Scientist: The surface our nanobody covers is mostly helical, with a short strand alongside. It belongs to a bacterial RelE/ParE family toxin from a type II toxin-antitoxin system.

The target is: MKVVWSPLALQKLGDAAEFISLDNPVAAEHWVNEVFDKTDLLSSMPEMGRMVPELPHTNYREILFGHYRIIYSLSHEIRVLTVRSCRQILTESDV

The starting binder is: QVQLQESGGGLVQPGGSLRLSCAASGTITHIPTQGWYRQAPGKERELVASIDFRGSTKYAESVEGRFTISRDNVKNTLYLQMNSLKPEDTAMYYCRDKRRDSWGQGTQVTVSS

This is the structural model for those sequences.
């Protein structure tokens, strides 16, 4: 099963990495690599993420990774939709 | 567990063009940070061009304006368009997945009159 990153998800990942890099640039690079390693597992384990509790009637799932939520949709392909801080309130318009 | 395979090298006259391709296979479905490197006989391997996960590119000064790195995230393929080739560009060209520190086998580019 193919994993595709949306432009928004890549933008939000980059924003998160820049925030982390203000404190530790090496940690930011490692974190980005680990996010991609984790989301690569979705190709063989598409249901490893839990259903997004705020959006129970969607096909959206999430992986929690550090202080961030990686939100993806699961259909005939996997689309990584966005990356958000766990401290942010999530609504349907944020996806 | 990424396998990288370069292609598109060959013999070309000065001023000519070549397009290198690097296909990624294995368990990866996205290649976030990649680059092209080259090594001429008796020299150290050097960075030619890189592209990060956001699509931001960097080039060696010696190739800027002549070479263009690009990526197809659907095909998981990295490209290097090489224009205005010079004899000094003669080298073995390698692609690299920086995340996994993986290298391809290389493709030879020879620029000779």
């Amino acid at each position: 099963m193919k994993v595709v990153w949306s432009p928004l998800a890549l933008q939000k990942l980059g924003d998160a990495a820049e925030f982390i890099s203000l404190d530790n640039p090496v940690a930011a690079e490692h974190w980005v690599n680990e996010v991609f390693d984790k989301t690569d597992l979705l190709s063989s384990m598409p249901e490893m993420g839990r259903m997004v509790p705020e959006l129970p009637h969607t096909n959206y799932r999430e992986i929690l990774f550090g202080h961030y939520r990686i939100i993806y949709s699961l259909s005939h392909e996997i689309r990584v939709l966005t990356v958000r801080s766990c401290r942010q309130i999530l609504t349907e318009s944020d996806v | 567990q990424v396998q990288l395979q370069e292609s598109g090298g060959g013999l070309v006259q000065p001023g000519g063009s070549l397009r290198l391709s690097c296909a990624a296979s294995g368990t990866i479905t996205h290649i976030p940070t990649q680059g092209w490197y080259r090594q001429a006989p008796g020299k150290e391997r050097e960075l030619v061009a890189s592209i990060d996960f956001r699509g931001s590119t960097k080039y060696a000064e010696s190739v800027e304006g002549r070479f263009t790195i690009s990526r197809d995230n659907v095909k998981n393929t990295l490209y290097l368009q090489m224009n205005s080739l010079k004899p000094e560009d003669t080298a073995m060209y390698y692609c690299r997945d920086k995340r996994r520190d993986s290298w391809g086998q290389g493709t030879q580019v020879t620029v000779s009159s």

Colleague: The structures and binding effects all come from a model, with nothing measured in an assay. Numbering is sequential along each chain, without an antibody scheme.

Scientist: The first candidate changes the binder's H to F at position 30, F to L at 53 and R to S at 100. What happens?

Colleague: In CDR1, H30 rests on target W5 and F36. In CDR2, F53 covers target L13, G14, V32 and F36, a hydrophobic patch. In CDR3, R100 forms a salt bridge with target D40. The combination is predicted to be deleterious. No reliable pose emerges, so the new contacts are unknown.

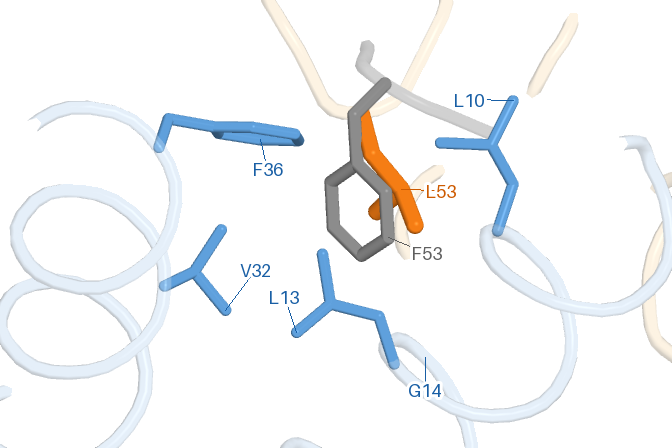
F (gray) to L (orange) at position 53, with target L13, V32 and F36 in blue. Each close-up shows one of several predicted models, with close polar atoms joined by dashes; the text follows the consensus of the predictions, so the two can differ.

Scientist: What about T to A at position 29, R to S at 54 and R to T at 99?

Colleague: T29 grazes target V3, D40 and S43. R54 touches target G14 and pairs with E18, while R99 lies against target N33 and F36 and bridges to D37 and D40. The prediction is deleterious, with no trustworthy pose. Losing R99's two salt bridges may contribute.

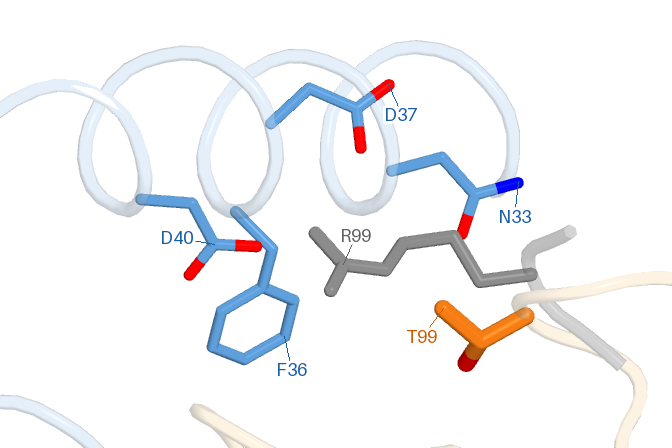
R to T at position 99, with target N33, F36, D37 and D40.

Scientist: And H to Y at position 30, P to L at 32 and F to L at 53?

Colleague: H30 and F53 share target F36, while P32 has no consistent partner. These mutations are predicted to be deleterious, and placement is uncertain. Leucine may cover the hydrophobic patch less fully than a ring.

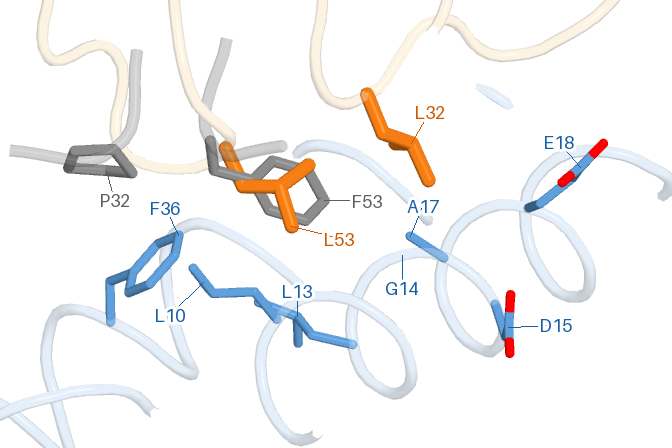
F to L at position 53 and P to L at 32, with target L13, G14 and F36.

Scientist: How about T to Q at position 27, F to Y at 53 and R to E at 99?

Colleague: T27 makes no lasting contact, F53 covers the patch, and R99 pairs with target D37 and D40. A deleterious effect is predicted. The pose is unresolved, but glutamate would plausibly repel those aspartates.

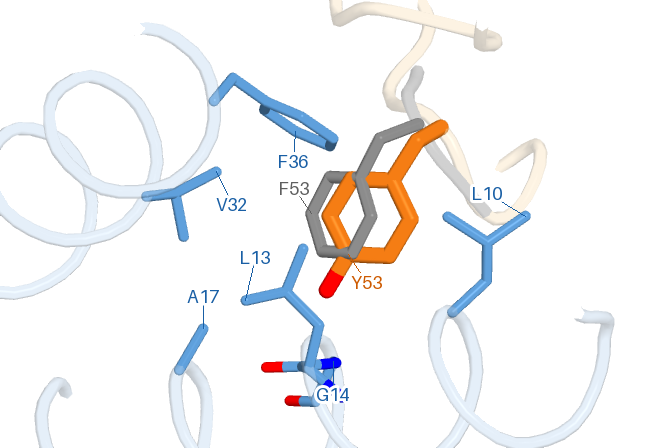
F to Y at position 53, with target L13, G14, V32 and F36.

Scientist: Take F to L at position 53, R to M at 99 and R to Y at 100.

Colleague: F53 sits on the patch, and both arginines reach target D40. This candidate is predicted to be deleterious and cannot be placed reliably. Uncharged replacements cannot form salt bridges, which may matter.

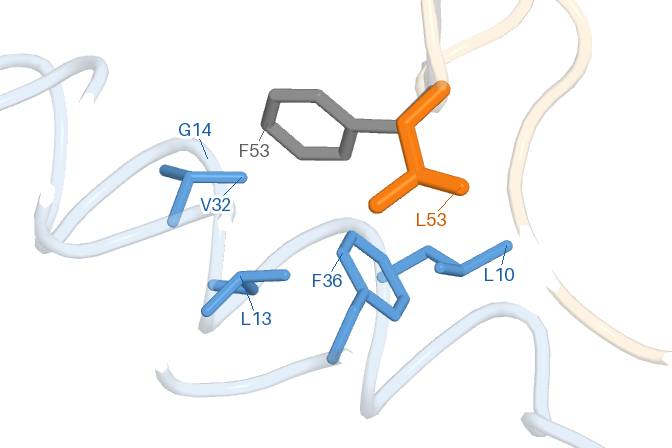
F to L at position 53, overlaid on the earlier pose, with target L13, V32 and F36.

Scientist: What of T to I at position 29 with R to Y at 100?

Colleague: T29 brushes target D40, the acid R100 pairs with. The prediction is deleterious, without a dependable pose. Either mutation might remove a polar partner for that acid.

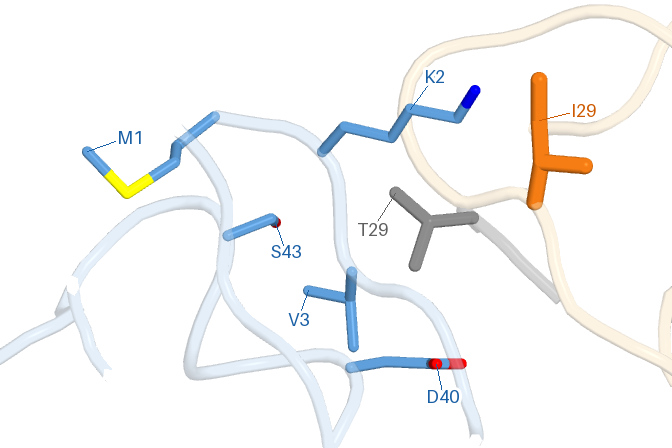
T to I at position 29, with target V3, D40 and S43.

Scientist: And R to N at position 54 with R to Y at 99?

Colleague: R54 pairs with target E18, and R99 with target D37 and D40. Together they are predicted to be deleterious mutations. The new contacts are uncertain, though tyrosine probably cannot replace arginine's charge beside two aspartates.

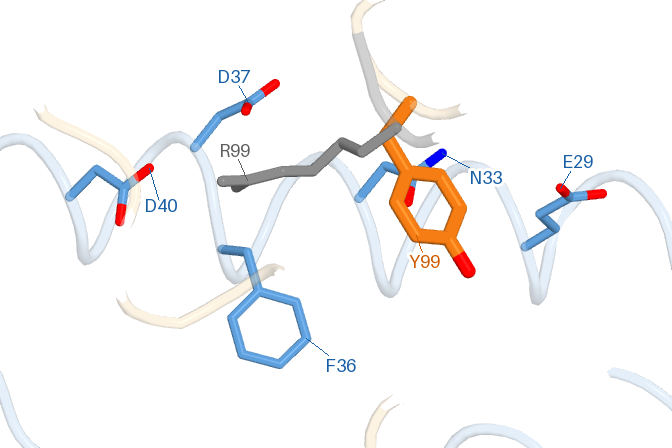
R to Y at position 99, overlaid on the earlier pose, with target F36, D37 and D40.

Scientist: How about I to P at position 31, P to G at 32 and F to Y at 53?

Colleague: Neither I31 nor P32 touches the target consistently, and F53 covers the patch. This set is predicted to be beneficial, and all three mutations carry forward in the best design so far. Y53 keeps the patch contacts, P31 stays unengaged, and G32 grazes target F36. T29 now packs against target D40, and H30 against target L10. Moving the proline may reshape CDR1 helpfully, though no mutation is isolated.

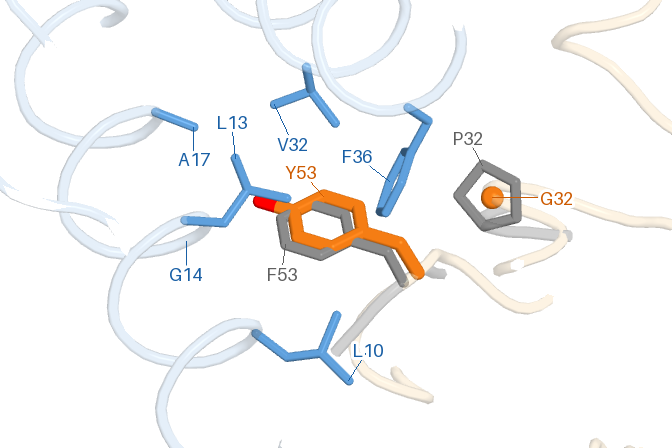
F to Y at position 53 and P to G at 32, with target L10, L13, V32 and F36.

Scientist: From that design, what about T to V at position 29 and Y to H at 53?

Colleague: T29 touches target V3 and hydrogen-bonds to D40, while Y53 occupies the patch. The pair is predicted to be deleterious. In a different pose, V29 has no steady partner, and H53 meets target F36 and hydrogen-bonds to D37 and the N33 backbone. Valine lacks threonine's hydroxyl, and histidine may prefer more polar surroundings.

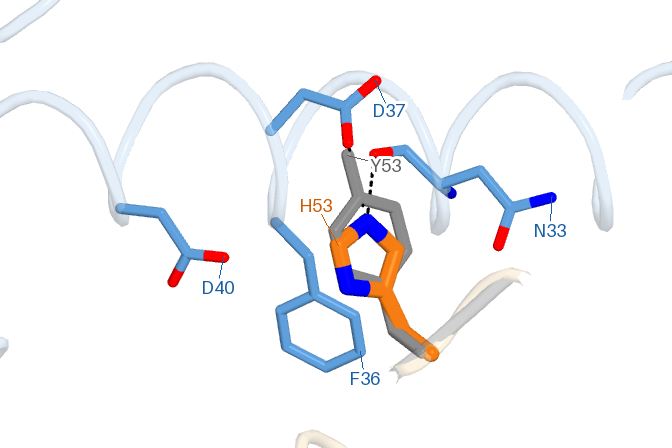
Y to H at position 53, with the old binder overlaid on the new pose beside target N33, F36 and D37.

Scientist: Consider Y to I at position 53, R to H at 54 and R to N at 100.

Colleague: The originals contact the target's patch, E18 and D40, respectively. A strongly deleterious effect is predicted, with no credible pose. Losing both the ring and a bridge to D40 could contribute.

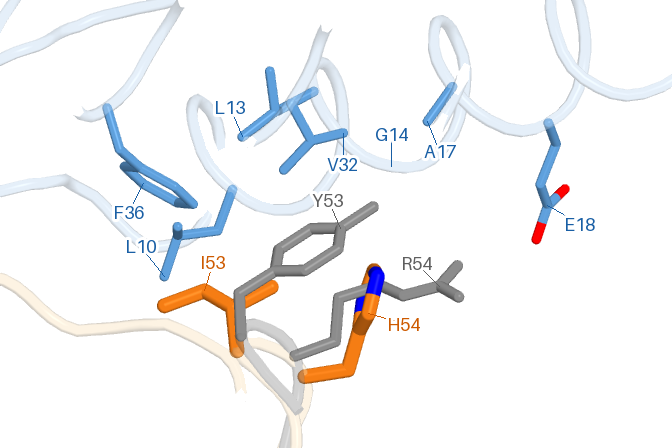
Y to I at position 53 and R to H at 54, overlaid on the earlier pose, with target G14, E18 and F36.

Scientist: And Y to R at position 53, R to T at 99 and R to M at 100?

Colleague: Y53 covers the patch while the arginines engage the target's aspartates. This is predicted to be strongly deleterious. Placement is unreliable, but adding charge at a hydrophobic surface and removing it from an acidic one seems a double mismatch.

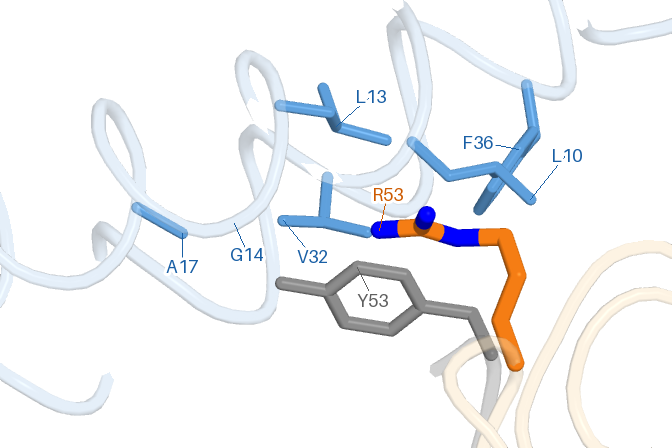
Y to R at position 53, overlaid on the earlier pose, with target L13, V32 and F36.

Scientist: What follows from H to F at position 30 and R to T at 100?

Colleague: H30 touches target W5, L10 and F36, and R100 pairs with target D40. The prediction is strongly deleterious, leaving the pose unresolved. The missing charge or histidine's lost polarity could be responsible.

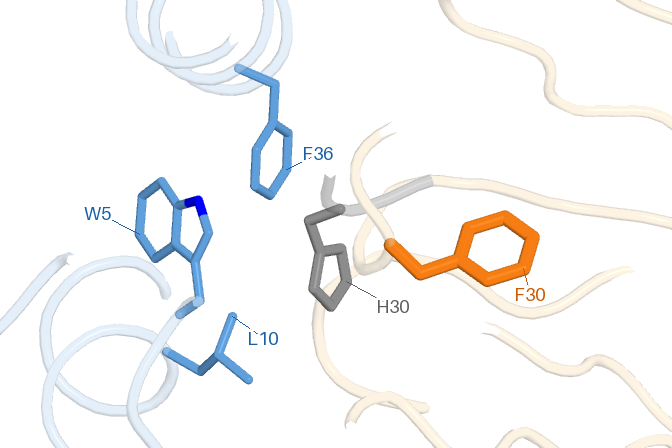
H to F at position 30, with target W5, L10 and F36.

Scientist: Take T to H at position 29, Y to M at 53 and R to H at 54.

Colleague: T29 hydrogen-bonds to target D40, Y53 covers the patch, and R54 pairs with target E18. These mutations are predicted to be highly deleterious, with no reliable pose. Histidine may fit threonine's place poorly, and methionine lacks a flat packing face.

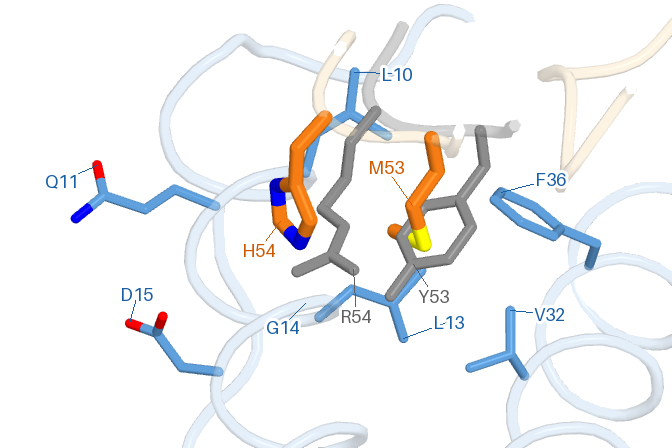
Y to M at position 53 and R to H at 54, with target L13, G14 and F36.

Scientist: How about H to I at position 30, K to Q at 98 and R to S at 100?

Colleague: H30 rests on target W5, L10 and F36, while K98 and R100 bridge to target E29 and D40, respectively. A large deleterious effect is predicted. The new contacts are unknown, but removing two positive charges plausibly matters on this acidic helix.

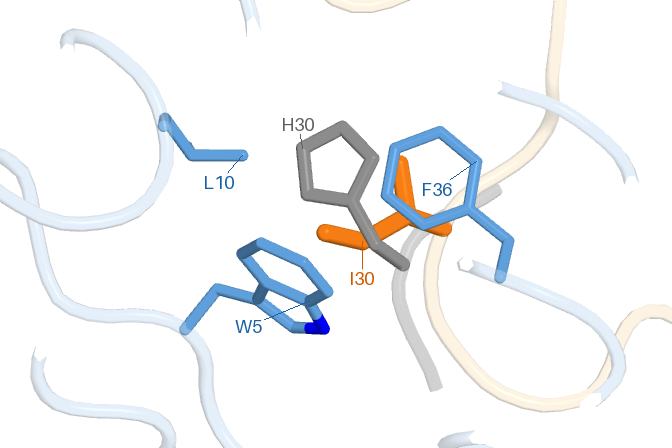
H to I at position 30, with target W5, L10 and F36.

Scientist: And G to E at position 32 with R to L at 54?

Colleague: G32 grazes target F36, and R54 touches target G14 and pairs with E18. This candidate is predicted to be strongly beneficial and becomes the best design so far. L54 settles against target L10, while E32 has no steady contact. T29 gains a backbone-to-backbone hydrogen bond with target W5 and stops packing against D40, though it still hydrogen-bonds there. H30 loses target L10. Leucine's hydrophobic contact and the backbone pairing may outweigh the lost salt bridge, but neither mutation can take sole credit.

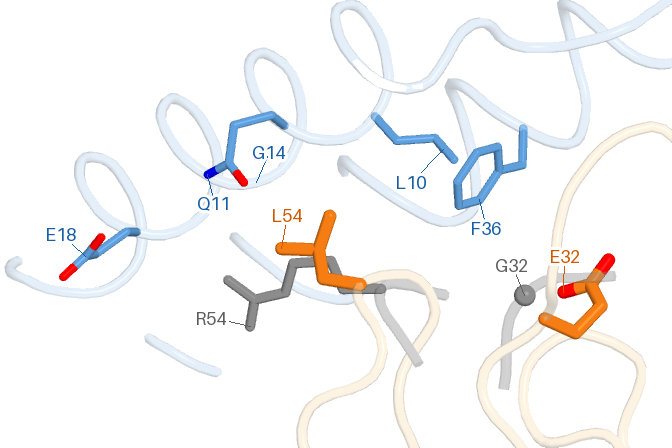
R to L at position 54 and G to E at 32, with target L10, G14, E18 and F36.

Scientist: With both retained, what about T to L at position 29 and Y to L at 53?

Colleague: T29 engages target V3, W5 and D40, and Y53 covers the patch. The pair is predicted to be strongly deleterious, without a dependable pose. Losing threonine's hydroxyl or tyrosine's ring may explain it.

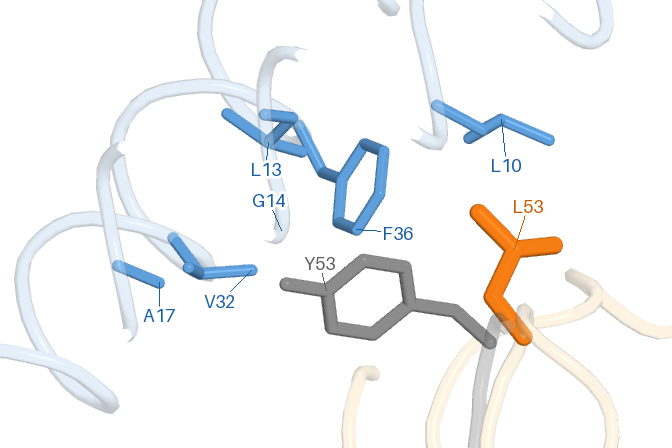
Y to L at position 53, overlaid on the earlier pose, with target L13, V32 and F36.

Scientist: And I to L at position 28, P to V at 31 and L to F at 54?

Colleague: I28 brushes target V3, and P31 brushes target L10, where L54 rests. The prediction is strongly deleterious. The pose shifts: L28 meets target V3 and D40, V31 has no steady partner, and F54 moves to target A17, S21, A28 and E29. T29 loses target V3 and both hydrogen bonds, a likely cost of the shift.

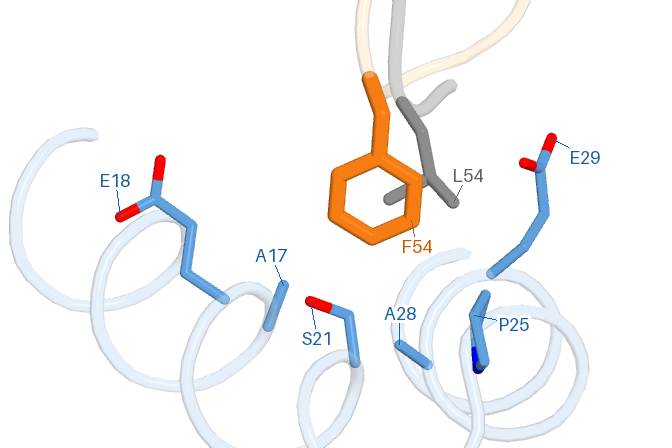
L to F at position 54, with the old binder overlaid on the new pose beside target A17, S21, A28 and E29.

Scientist: Which design is best overall?

Colleague: The one carrying I to P at position 31, P to E at 32, F to Y at 53 and R to L at 54. Together these are predicted to be strongly beneficial relative to the start, with moderate confidence in the interface.

Its sequence is: QVQLQESGGGLVQPGGSLRLSCAASGTITHPETQGWYRQAPGKERELVASIDYLGSTKYAESVEGRFTISRDNVKNTLYLQMNSLKPEDTAMYYCRDKRRDSWGQGTQVTVSS

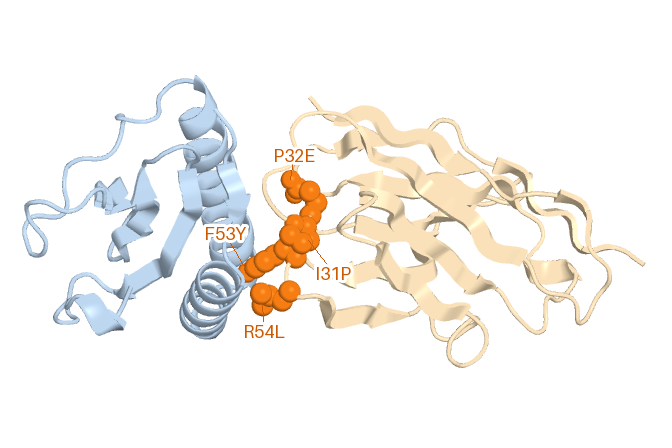
The final complex, with the target pale blue, the binder pale orange and side chains that differ from the start as orange spheres.

Scientist: What does this target want from a binder?

Colleague: The predictions favor tyrosine or phenylalanine at binder position 53 over target L13, G14, V32 and F36, and leucine at 54 against target L10. In CDR1, alongside P31 and E32, they favor a small, hydroxyl-bearing T29 linking target V3, W5 and D40, and H30 against target W5 and F36. In CDR3, they favor positive K98, R99 and R100 facing target E29, D37 and D40.

Because mutations always come in groups, each preference is an inference. The predictions argue against removing those CDR3 charges, replacing T29 or H30, putting aliphatic, charged or histidine side chains at 53, and possibly enlarging L54 to phenylalanine.